Client: The target is the type IV fimbrial assembly ATPase PilB from Fimbriimonas ginsengisoli, possibly just one domain of it: MRLFRNLGYLSDEQIEEAREVAKTTRAKDIRETLLSIGMFGDRAFLQSKAQEMGYAFADFDRIIPDPDAISAVPPHLARAGRAFPLKKQGNNLWVALADPSNLLAMDAIRAASGLRVIPVLAVPEQIDAAIQREYPIPE

The starting binder is this nanobody: QVQLQESGGGLVQPGGSLRLSCAASGSTISSAFMGWYRQPPGKQREWVATIYPNGDTYYADSVKGRFAISRDNAKNTVYLQMNDLKPEDTAVYYCNAWKNGVESWGQGTQVTVSS

Predicted starting complex, target first:
Amino acid sequence: MRLFRNLGYLSDEQIEEAREVAKTTRAKDIRETLLSIGMFGDRAFLQSKAQEMGYAFADFDRIIPDPDAISAVPPHLARAGRAFPLKKQGNNLWVALADPSNLLAMDAIRAASGLRVIPVLAVPEQIDAAIQREYPIPE
Amino acid sequence: QVQLQESGGGLVQPGGSLRLSCAASGSTISSAFMGWYRQPPGKQREWVATIYPNGDTYYADSVKGRFAISRDNAKNTVYLQMNDLKPEDTAVYYCNAWKNGVESWGQGTQVTVSS
């Protein structure tokens, strides 16, 4: 099973539903919703709204990213896709995305890592900060 | 950790060609994601090209069709063939390695394309 239980947020059924919705949902609508909530809501509110939209939600304040997941994704893909790998288990790679409709970024990460990419939503600013911390570009 | 040393930069006229080399030491590159970045004057370092462990290559849109990345695992060396150079290609070019979750950088080599 795709084990978002390790992140403490979703059931197996919710994970499968989130994957299906992420493939069909327009990026503009989801991004606008998350940005609005992130500007004016608290963390619990953001989690609730993401769940309503059918996505798993990752709170970077509560998750220690898996070094094996970070190693599996080359930095140029993380930076260009605004995508941050959170967890690797077996053949699965959970990836936080600022834009869940960015199918090209997901496909590129799948090709580079050889893993099944499972998308997760997160606050875009937290994704950006994680990329800067784990994939820094020297000044 | 991988140590990287670039060479092959210089001054070239528009439309010209250069071949950059990146010698790696301290670790083998066969399992690494190897690549090139560049830093144009006054700008942030930007991605140019990457060659994956399986040999697949990927390029930034601005250089597709003009640049070719390759590697020679026996010599532990990565190359960037740059053709049809343009003034906007002027930058310091950095060799880059991603292996075992560690990103390594060379010191850079200057490429100047001047009309």
């Amino acid at each position: 099973m795709r084990l978002f239980r390790n992140l403490g947020y979703l059931s197996d059924e919710q994970i499968e539903e989130a994957r299906e919705v992420a493939k069909t949902t327009r990026a503009k609508d989801i991004r606008e919703t998350l940005l609005s909530i992130g500007m004016f809501g608290d963390r619990a509110f953001l989690q609730s709204k993401a769940q309503e939209m059918g996505y798993a939600f990752a709170d970077f304040d509560r998750i220690i990213p898996d070094p094996d997941a970070i190693s599996a994704v080359p930095p140029h893909l993380a930076r260009a896709g605004r995508a941050f790998p959170l967890k690797k288990q077996g053949n699965n790679l959970w990836v936080a995305l600022a834009d869940p409709s960015n199918l090209l970024a997901m496909d590129a990460i799948r090709a580079a890592s050889g893993l099944r990419v499972i998308p997760v939503l997160a606050v875009p600013e937290q994704i950006d900060a994680a990329i800067q911390r784990e994939y820094p570009i020297p000044e | 950790q991988v140590q990287l040393q670039e060479s092959g930069g210089g001054l070239v006229q528009p439309g010209g060609s250069l071949r950059l080399s990146c010698a790696a030491s301290g670790s083998t590159i066969s399992s690494a994601f190897m690549g090139w970045y560049r830093q144009p004057p006054g700008k942030q370092r930007e991605w140019v090209a990457t060659i994956y462990p399986n040999g697949d290559t990927y390029y930034a849109d601005s250089v597709k069709g003009r640049f070719a990345i390759s590697r020679d695992n026996a010599k532990n060396t990565v190359y960037l063939q740059m053709n049809d150079l343009k003034p906007e290609d002027t930058a310091v070019y950095y060799c880059n390695a991603w292996k075992n979750g560690v990103e390594s950088w060379g010191q850079g080599t200057q490429v100047t394309v001047s009309s």

How does it sit on the target?

Consultant: All structures and outcomes here are computed predictions, unconfirmed by experiment. Numbering runs sequentially along each chain.

In the binder's CDR3, Trp98 lies against target Ile70, Ser71, Pro74, Pro75 and Tyr135, and hydrogen bonds to the backbone of Ser71 and Val73. The backbone of binder Gly101 also bonds to target Ser71, while binder Glu103 touches target Pro75 and forms a salt bridge with Arg79. CDR1's Phe33 covers target Pro74 and Ala112. In CDR2, Thr50 hydrogen bonds to target His76, and Tyr52 meets target His76 and Ala112. From the binder's framework, Tyr37 bonds to target Arg79, Trp47 rests on target His76, and Arg45 and Trp105 reach the target's tail around Pro138.

Client: Might the W98F variant be expected to bind the target more poorly?

Consultant: No, it is predicted to bind better, and becomes the incumbent, the design that subsequent mutations build on. Binder Phe98 loses tryptophan's hydrogen bonds but still packs against target Ile70, Ser71, Pro74, Pro75 and Tyr135. Binder Tyr52 also gains contact with target Pro74. The smaller ring may fit this proline-rich surface well enough to outweigh the lost bonds.

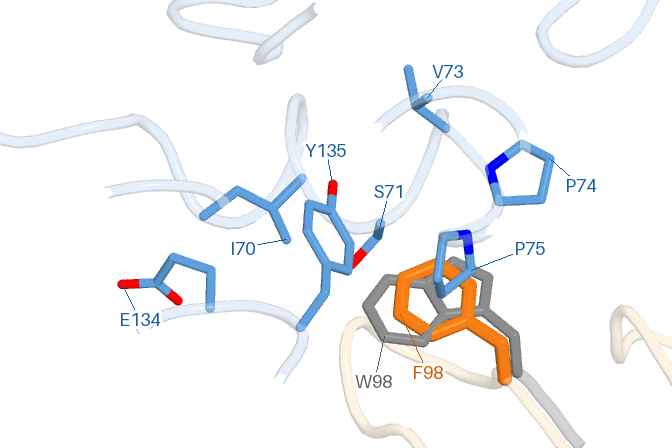
W98F beside target Ile70, Pro74, Pro75 and Tyr135, with the old side chain gray, the new one orange and target residues blue. Dashes in these pictures mark polar contacts in a single prediction; the discussion ignores those that don't recur across predictions.

Client: Tell me what G101A does to affinity for the target.

Consultant: It lowers predicted affinity, so the incumbent stays. Binder Ala101 touches target Ser71 but lacks the backbone hydrogen bond that glycine makes there. In this setting, the added packing apparently fails to repay that loss.

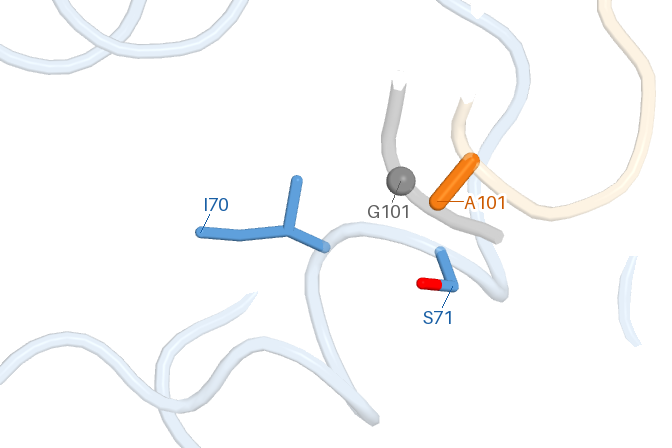
G101A beside target Ile70 and Ser71.

Client: Would F33V strengthen how the binder grips the target?

Consultant: No, the modelled grip is much weaker, and Phe33 stays. That binder ring lies on target Pro74, whereas the valine variant has no reliable placement. Aromatic faces stack well on proline, and a short, branched side chain probably cannot supply the same cover.

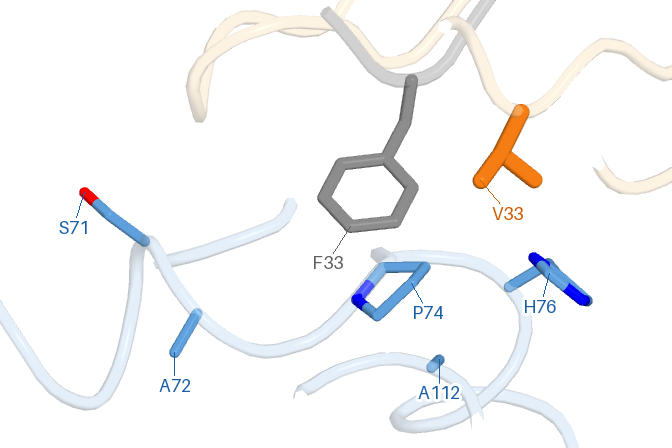
F33V near target Pro74, His76 and Ala112.

Client: Might A32S+D56N+V102K+E103M be expected to bind more poorly?

Consultant: No, better binding is expected, and all four mutations enter the incumbent. Binder Met103 keeps the contact with target Pro75 and extends to Tyr135 and Pro136. Target Arg79 loses both its salt bridge and its hydrogen bond with binder Tyr37. Binder positions 32, 56 and 102 make no consistent contact before or after. A flexible, nonpolar chain among those target rings is a plausible reason for the gain, but the mutations arrive together, so none can claim it alone.

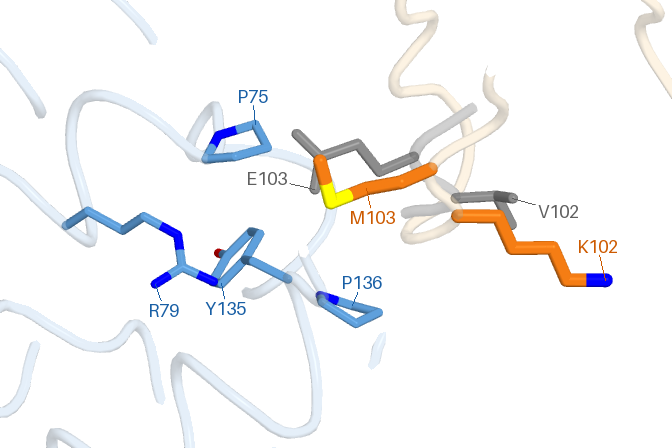
E103M and V102K, with target Pro75, Arg79, Tyr135 and Pro136.

Client: Tell me what F33M+F98Y+G101L+M103V does to affinity.

Consultant: It lowers computed affinity sharply, and the incumbent stands. These mutations alter binder Phe33 on target Pro74, binder Phe98 and Met103 around target Pro75 and Tyr135, and binder Gly101 at target Ser71. No dependable pose emerges, so the contacts cannot tell us whether lost packing, the new hydroxyl or leucine's bulk matters most.

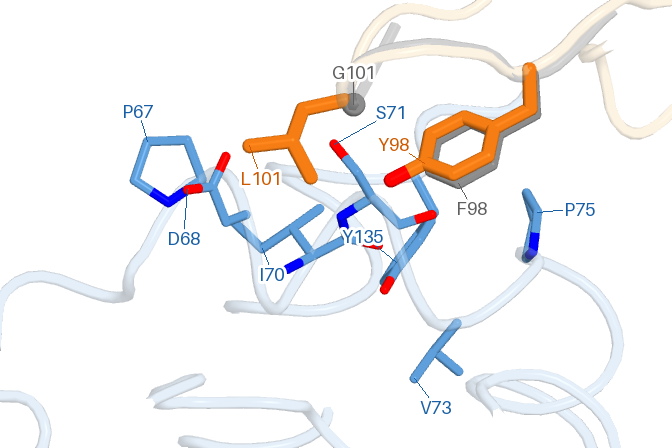
F98Y and G101L laid onto the earlier design's pose, near target Ile70, Ser71, Pro75 and Tyr135.

Client: Would T50S strengthen the grip?

Consultant: No, predicted binding stays roughly where it is, and the incumbent keeps Thr50. That binder residue rests against target His76, which serine only grazes. The packing supplied by threonine's methyl group seems to count for little.

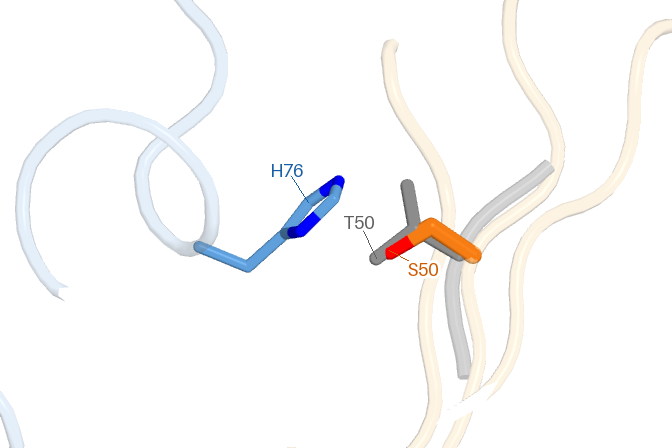
T50S beside target His76.

Client: Might Y52Q+Y58I+N100F+G101L be expected to bind more poorly?

Consultant: Yes, far poorer binding is expected, so none is kept. In the incumbent, binder Tyr52 contacts target Pro74, His76 and Ala112 and hydrogen bonds to the histidine. Binder Tyr58 and Asn100 merely brush target His76 and Ser71, respectively. The variant cannot be placed with confidence. Losing the Tyr52 ring could contribute, as could crowding where binder Gly101 bonds to target Ser71.

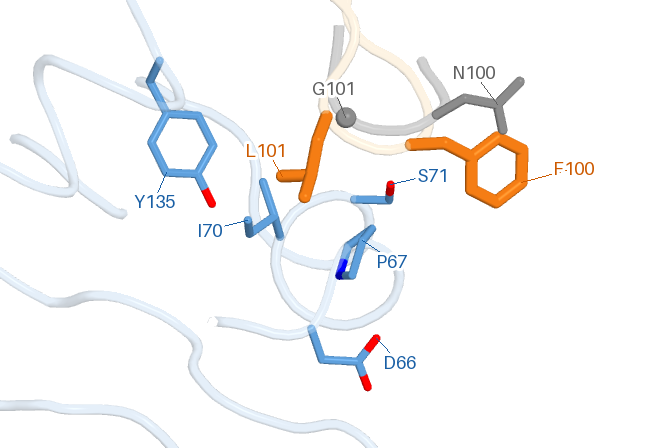
G101L and N100F laid onto the earlier design's pose, near target Pro67, Ile70 and Ser71.

Client: Tell me what G101A does to affinity in the present incumbent.

Consultant: It raises predicted affinity, and is carried forward. Binder Ala101 now keeps the backbone hydrogen bond to target Ser71 while nestling against Pro67 and Ile70, nonpolar partners that suit a methyl group. The only sequence difference from the earlier G101A variant is A32S+D56N+V102K+E103M. Those mutations may let the loop settle differently, so that packing no longer costs the bond. A mutation's value can depend on the sequence around it.

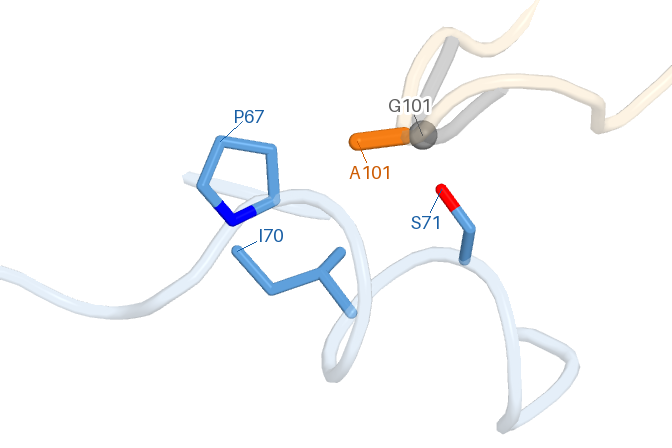
G101A beside target Pro67, Ile70 and Ser71.

Client: Would F33H+T50V+Y58R+N100F tighten the binder's hold?

Consultant: No, the predicted hold is far weaker, and the incumbent remains. The binder's ring on target Pro74 becomes more polar, and its Thr50, beside target His76, trades a hydroxyl for a methyl. The lightly engaged binder Tyr58 and Asn100 change too. Given F33V, losing phenylalanine is a reasonable suspect, but there is no trustworthy pose to confirm it.

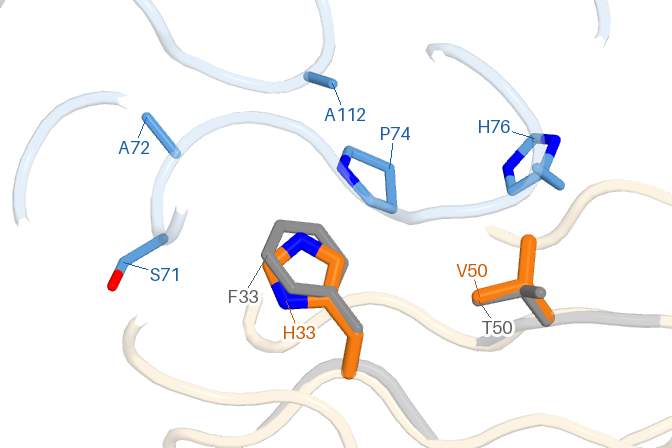
F33H and T50V laid onto the earlier design's pose, near target Pro74, His76 and Ala112.

Client: Might F33I+T50N+Y52W+N100D be expected to bind more poorly?

Consultant: Yes, much poorer binding is predicted, and the variant is set aside. Binder Phe33, Thr50 and Tyr52 together cover target Pro74 and His76, and all change shape at once, while binder position 100 gains a charge near target Ser71. Their joint fit may be spoiled, though the new contacts are too uncertain to read.

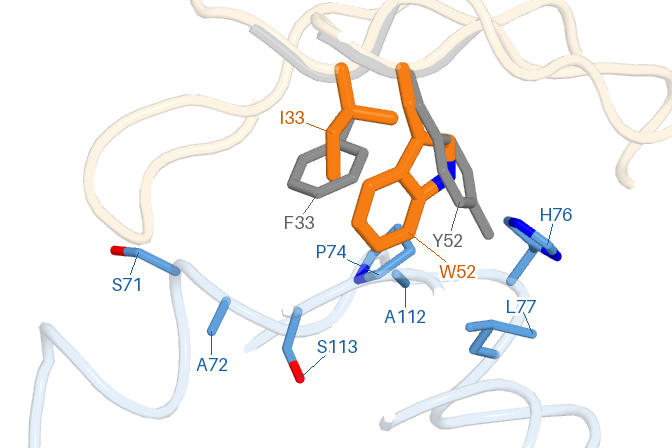
Y52W and F33I laid onto the earlier design's pose, near target Pro74, His76, Leu77 and Ala112.

Client: Tell me what F33Y+Y52N+Y58F+F98L does to affinity.

Consultant: Expected affinity falls steeply, leaving the incumbent in place. Binder positions 33 and 58 stay aromatic, but 52 and 98 lose the rings that meet target Pro74 and its neighbours. Asparagine and leucine may offer too little flat surface there. With no convincing pose, the individual effects remain unresolved.

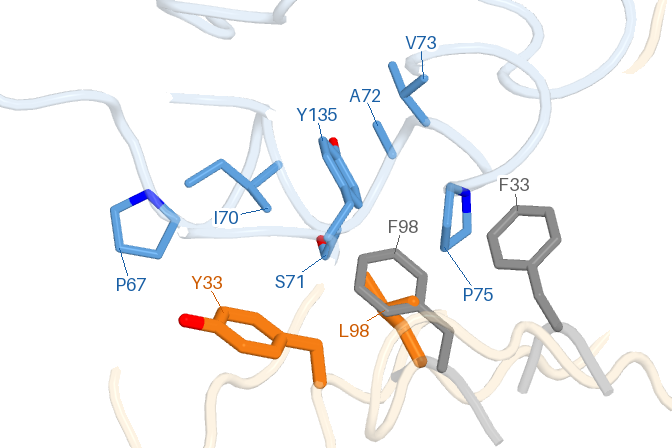
F98L and F33Y, with target Ile70, Ser71, Pro75 and Tyr135.

Client: Would A101L strengthen the grip?

Consultant: No, it greatly weakens the modelled grip, so binder Ala101 stays. Alanine fits against target Pro67 and Ile70 with its backbone bonded to Ser71, while the leucine variant finds no clear placement. Both side chains are nonpolar, which points to size as the problem. Leucine here may also have hurt the variants containing G101L.

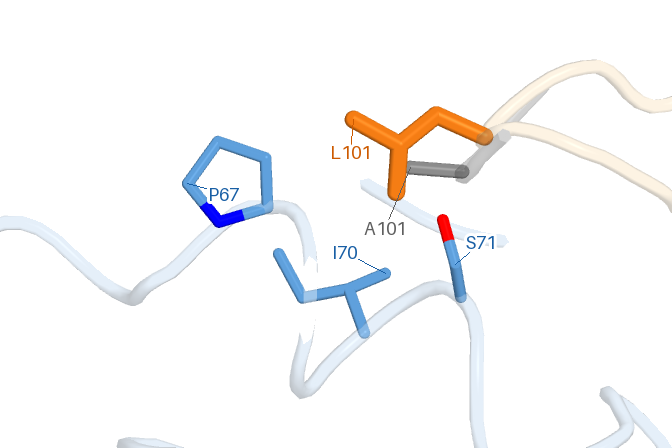
A101L beside target Pro67, Ile70 and Ser71.

Client: Might Y52E+F98I+N100R+A101K be expected to bind more poorly?

Consultant: Yes, a large loss is expected, and nothing carries forward. The binder gives up its Tyr52 ring at target His76 and its Phe98 ring at target Pro75, and gains long, charged chains near target Ile70 and Ser71. That seems a poor match for a largely nonpolar patch, but no reliable arrangement is available to apportion blame.

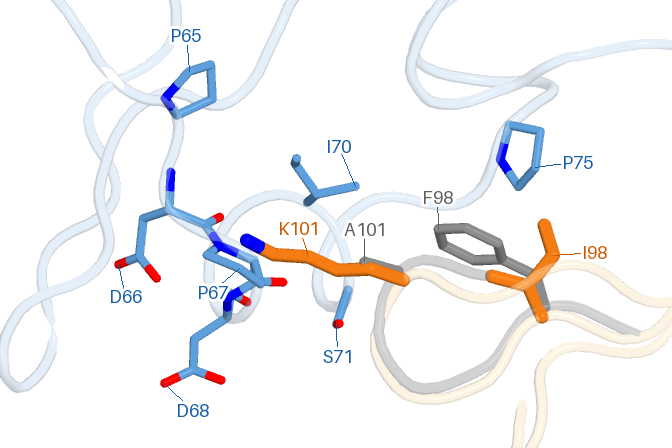
F98I and A101K laid onto the earlier design's pose, near target Pro67, Ile70, Ser71 and Pro75.

Client: Tell me what A101E does to affinity.

Consultant: It lowers predicted affinity severely, and the incumbent is unchanged. Glutamate brings bulk and charge to where the binder's methyl group meets target Pro67 and Ile70. Its own contacts are uncertain, but alongside A101L the result suggests limited room, with burial of a charge a possible further cost.

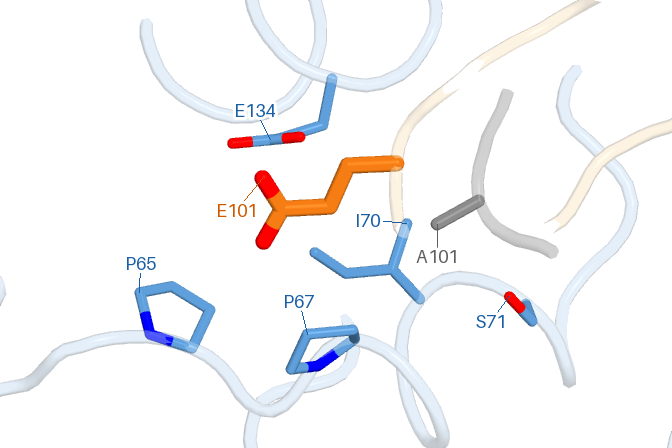
A101E with target Pro67, Ile70, Ser71 and Glu134.

Client: Would N54G+F98W+A101G+M103E strengthen how the binder grips?

Consultant: No, computed binding is much weaker, so the incumbent holds. Binder position 54 has no lasting contact either way, and the other mutations restore starting residues. Binder Trp98 bonds to the backbone of target Ser71 again, and target Arg79 regains its links to binder Glu103 and Tyr37. However, binder position 101 loses target Pro67 and Ile70, and binder position 103 loses target Tyr135 and Pro136. Binder Tyr52 also leaves target Pro74, and binder Tyr37 and Trp105 leave target Ile137. Taken together, the nonpolar packing appears to be worth more than the recovered polar bonds.

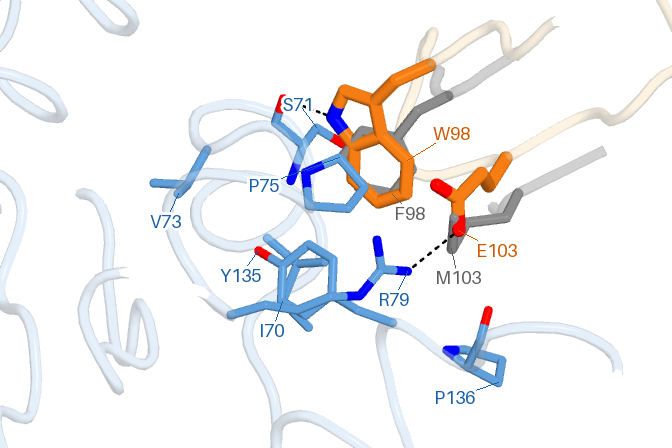
F98W and M103E, with target Ser71, Pro75, Arg79, Tyr135 and Pro136.

Client: Might Y52F+F98W+A101G+M103D be expected to bind more poorly?

Consultant: Yes, far poorer binding is predicted, and the variant is dropped. Binder Tyr52 loses its hydroxyl, the likely source of its bond to target His76. Binder positions 98 and 101 revert, and a short acid replaces the methionine lying on target Pro75, Tyr135 and Pro136. Lacking a credible pose or a lone Y52F variant, we cannot judge the hydroxyl separately.

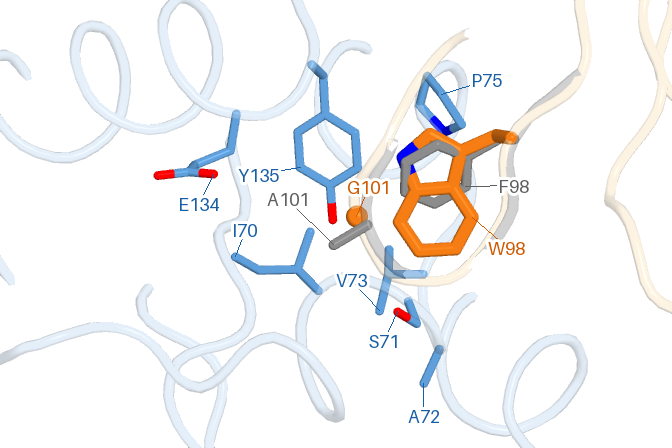
F98W and A101G laid onto the earlier design's pose, near target Ile70, Ser71, Pro75 and Tyr135.

Client: Which design comes out best overall?

Consultant: The one carrying A32S+D56N+W98F+G101A+V102K+E103M, which has a confidently modelled interface and is predicted to bind far better than the start: QVQLQESGGGLVQPGGSLRLSCAASGSTISSSFMGWYRQPPGKQREWVATIYPNGNTYYADSVKGRFAISRDNAKNTVYLQMNDLKPEDTAVYYCNAFKNAKMSWGQGTQVTVSS

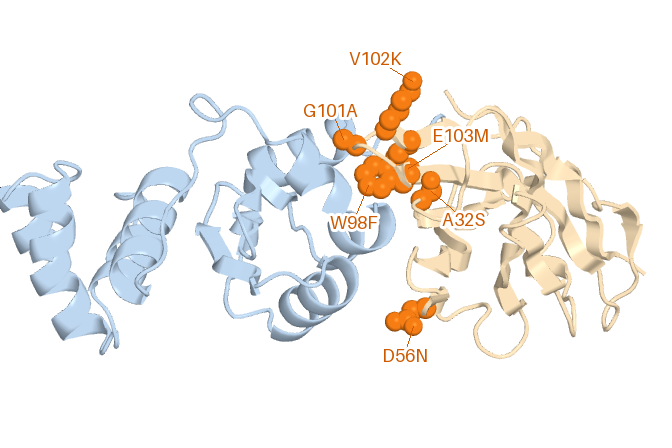
The whole final complex, with the target pale blue, the binder pale orange and side chains that differ from the start as orange spheres.

Client: So what does this target want from a binder?

Consultant: The predictions favor close, mostly nonpolar packing over its prolines. In the binder, they prefer phenylalanine to tryptophan at 98, against target Ile70, Pro74, Pro75 and Tyr135, and phenylalanine to valine at 33, on target Pro74. At binder position 101 they favor alanine against target Pro67 and Ile70, provided the backbone bond to Ser71 survives.

The favored design also has binder Met103 reaching target Tyr135 and Pro136, and binder Tyr52 bonding to target His76, although neither position is varied alone. Binder position 50 accepts threonine or serine. The framework's Trp47 on target His76, and its Tyr37, Arg45 and Trp105 along the target's tail, complete the interface but are never mutated.

The predictions argue against bulky or charged residues at binder position 101, against replacing several contacting aromatic residues at once, and against giving up nonpolar packing to recover polar bonds with target Arg79.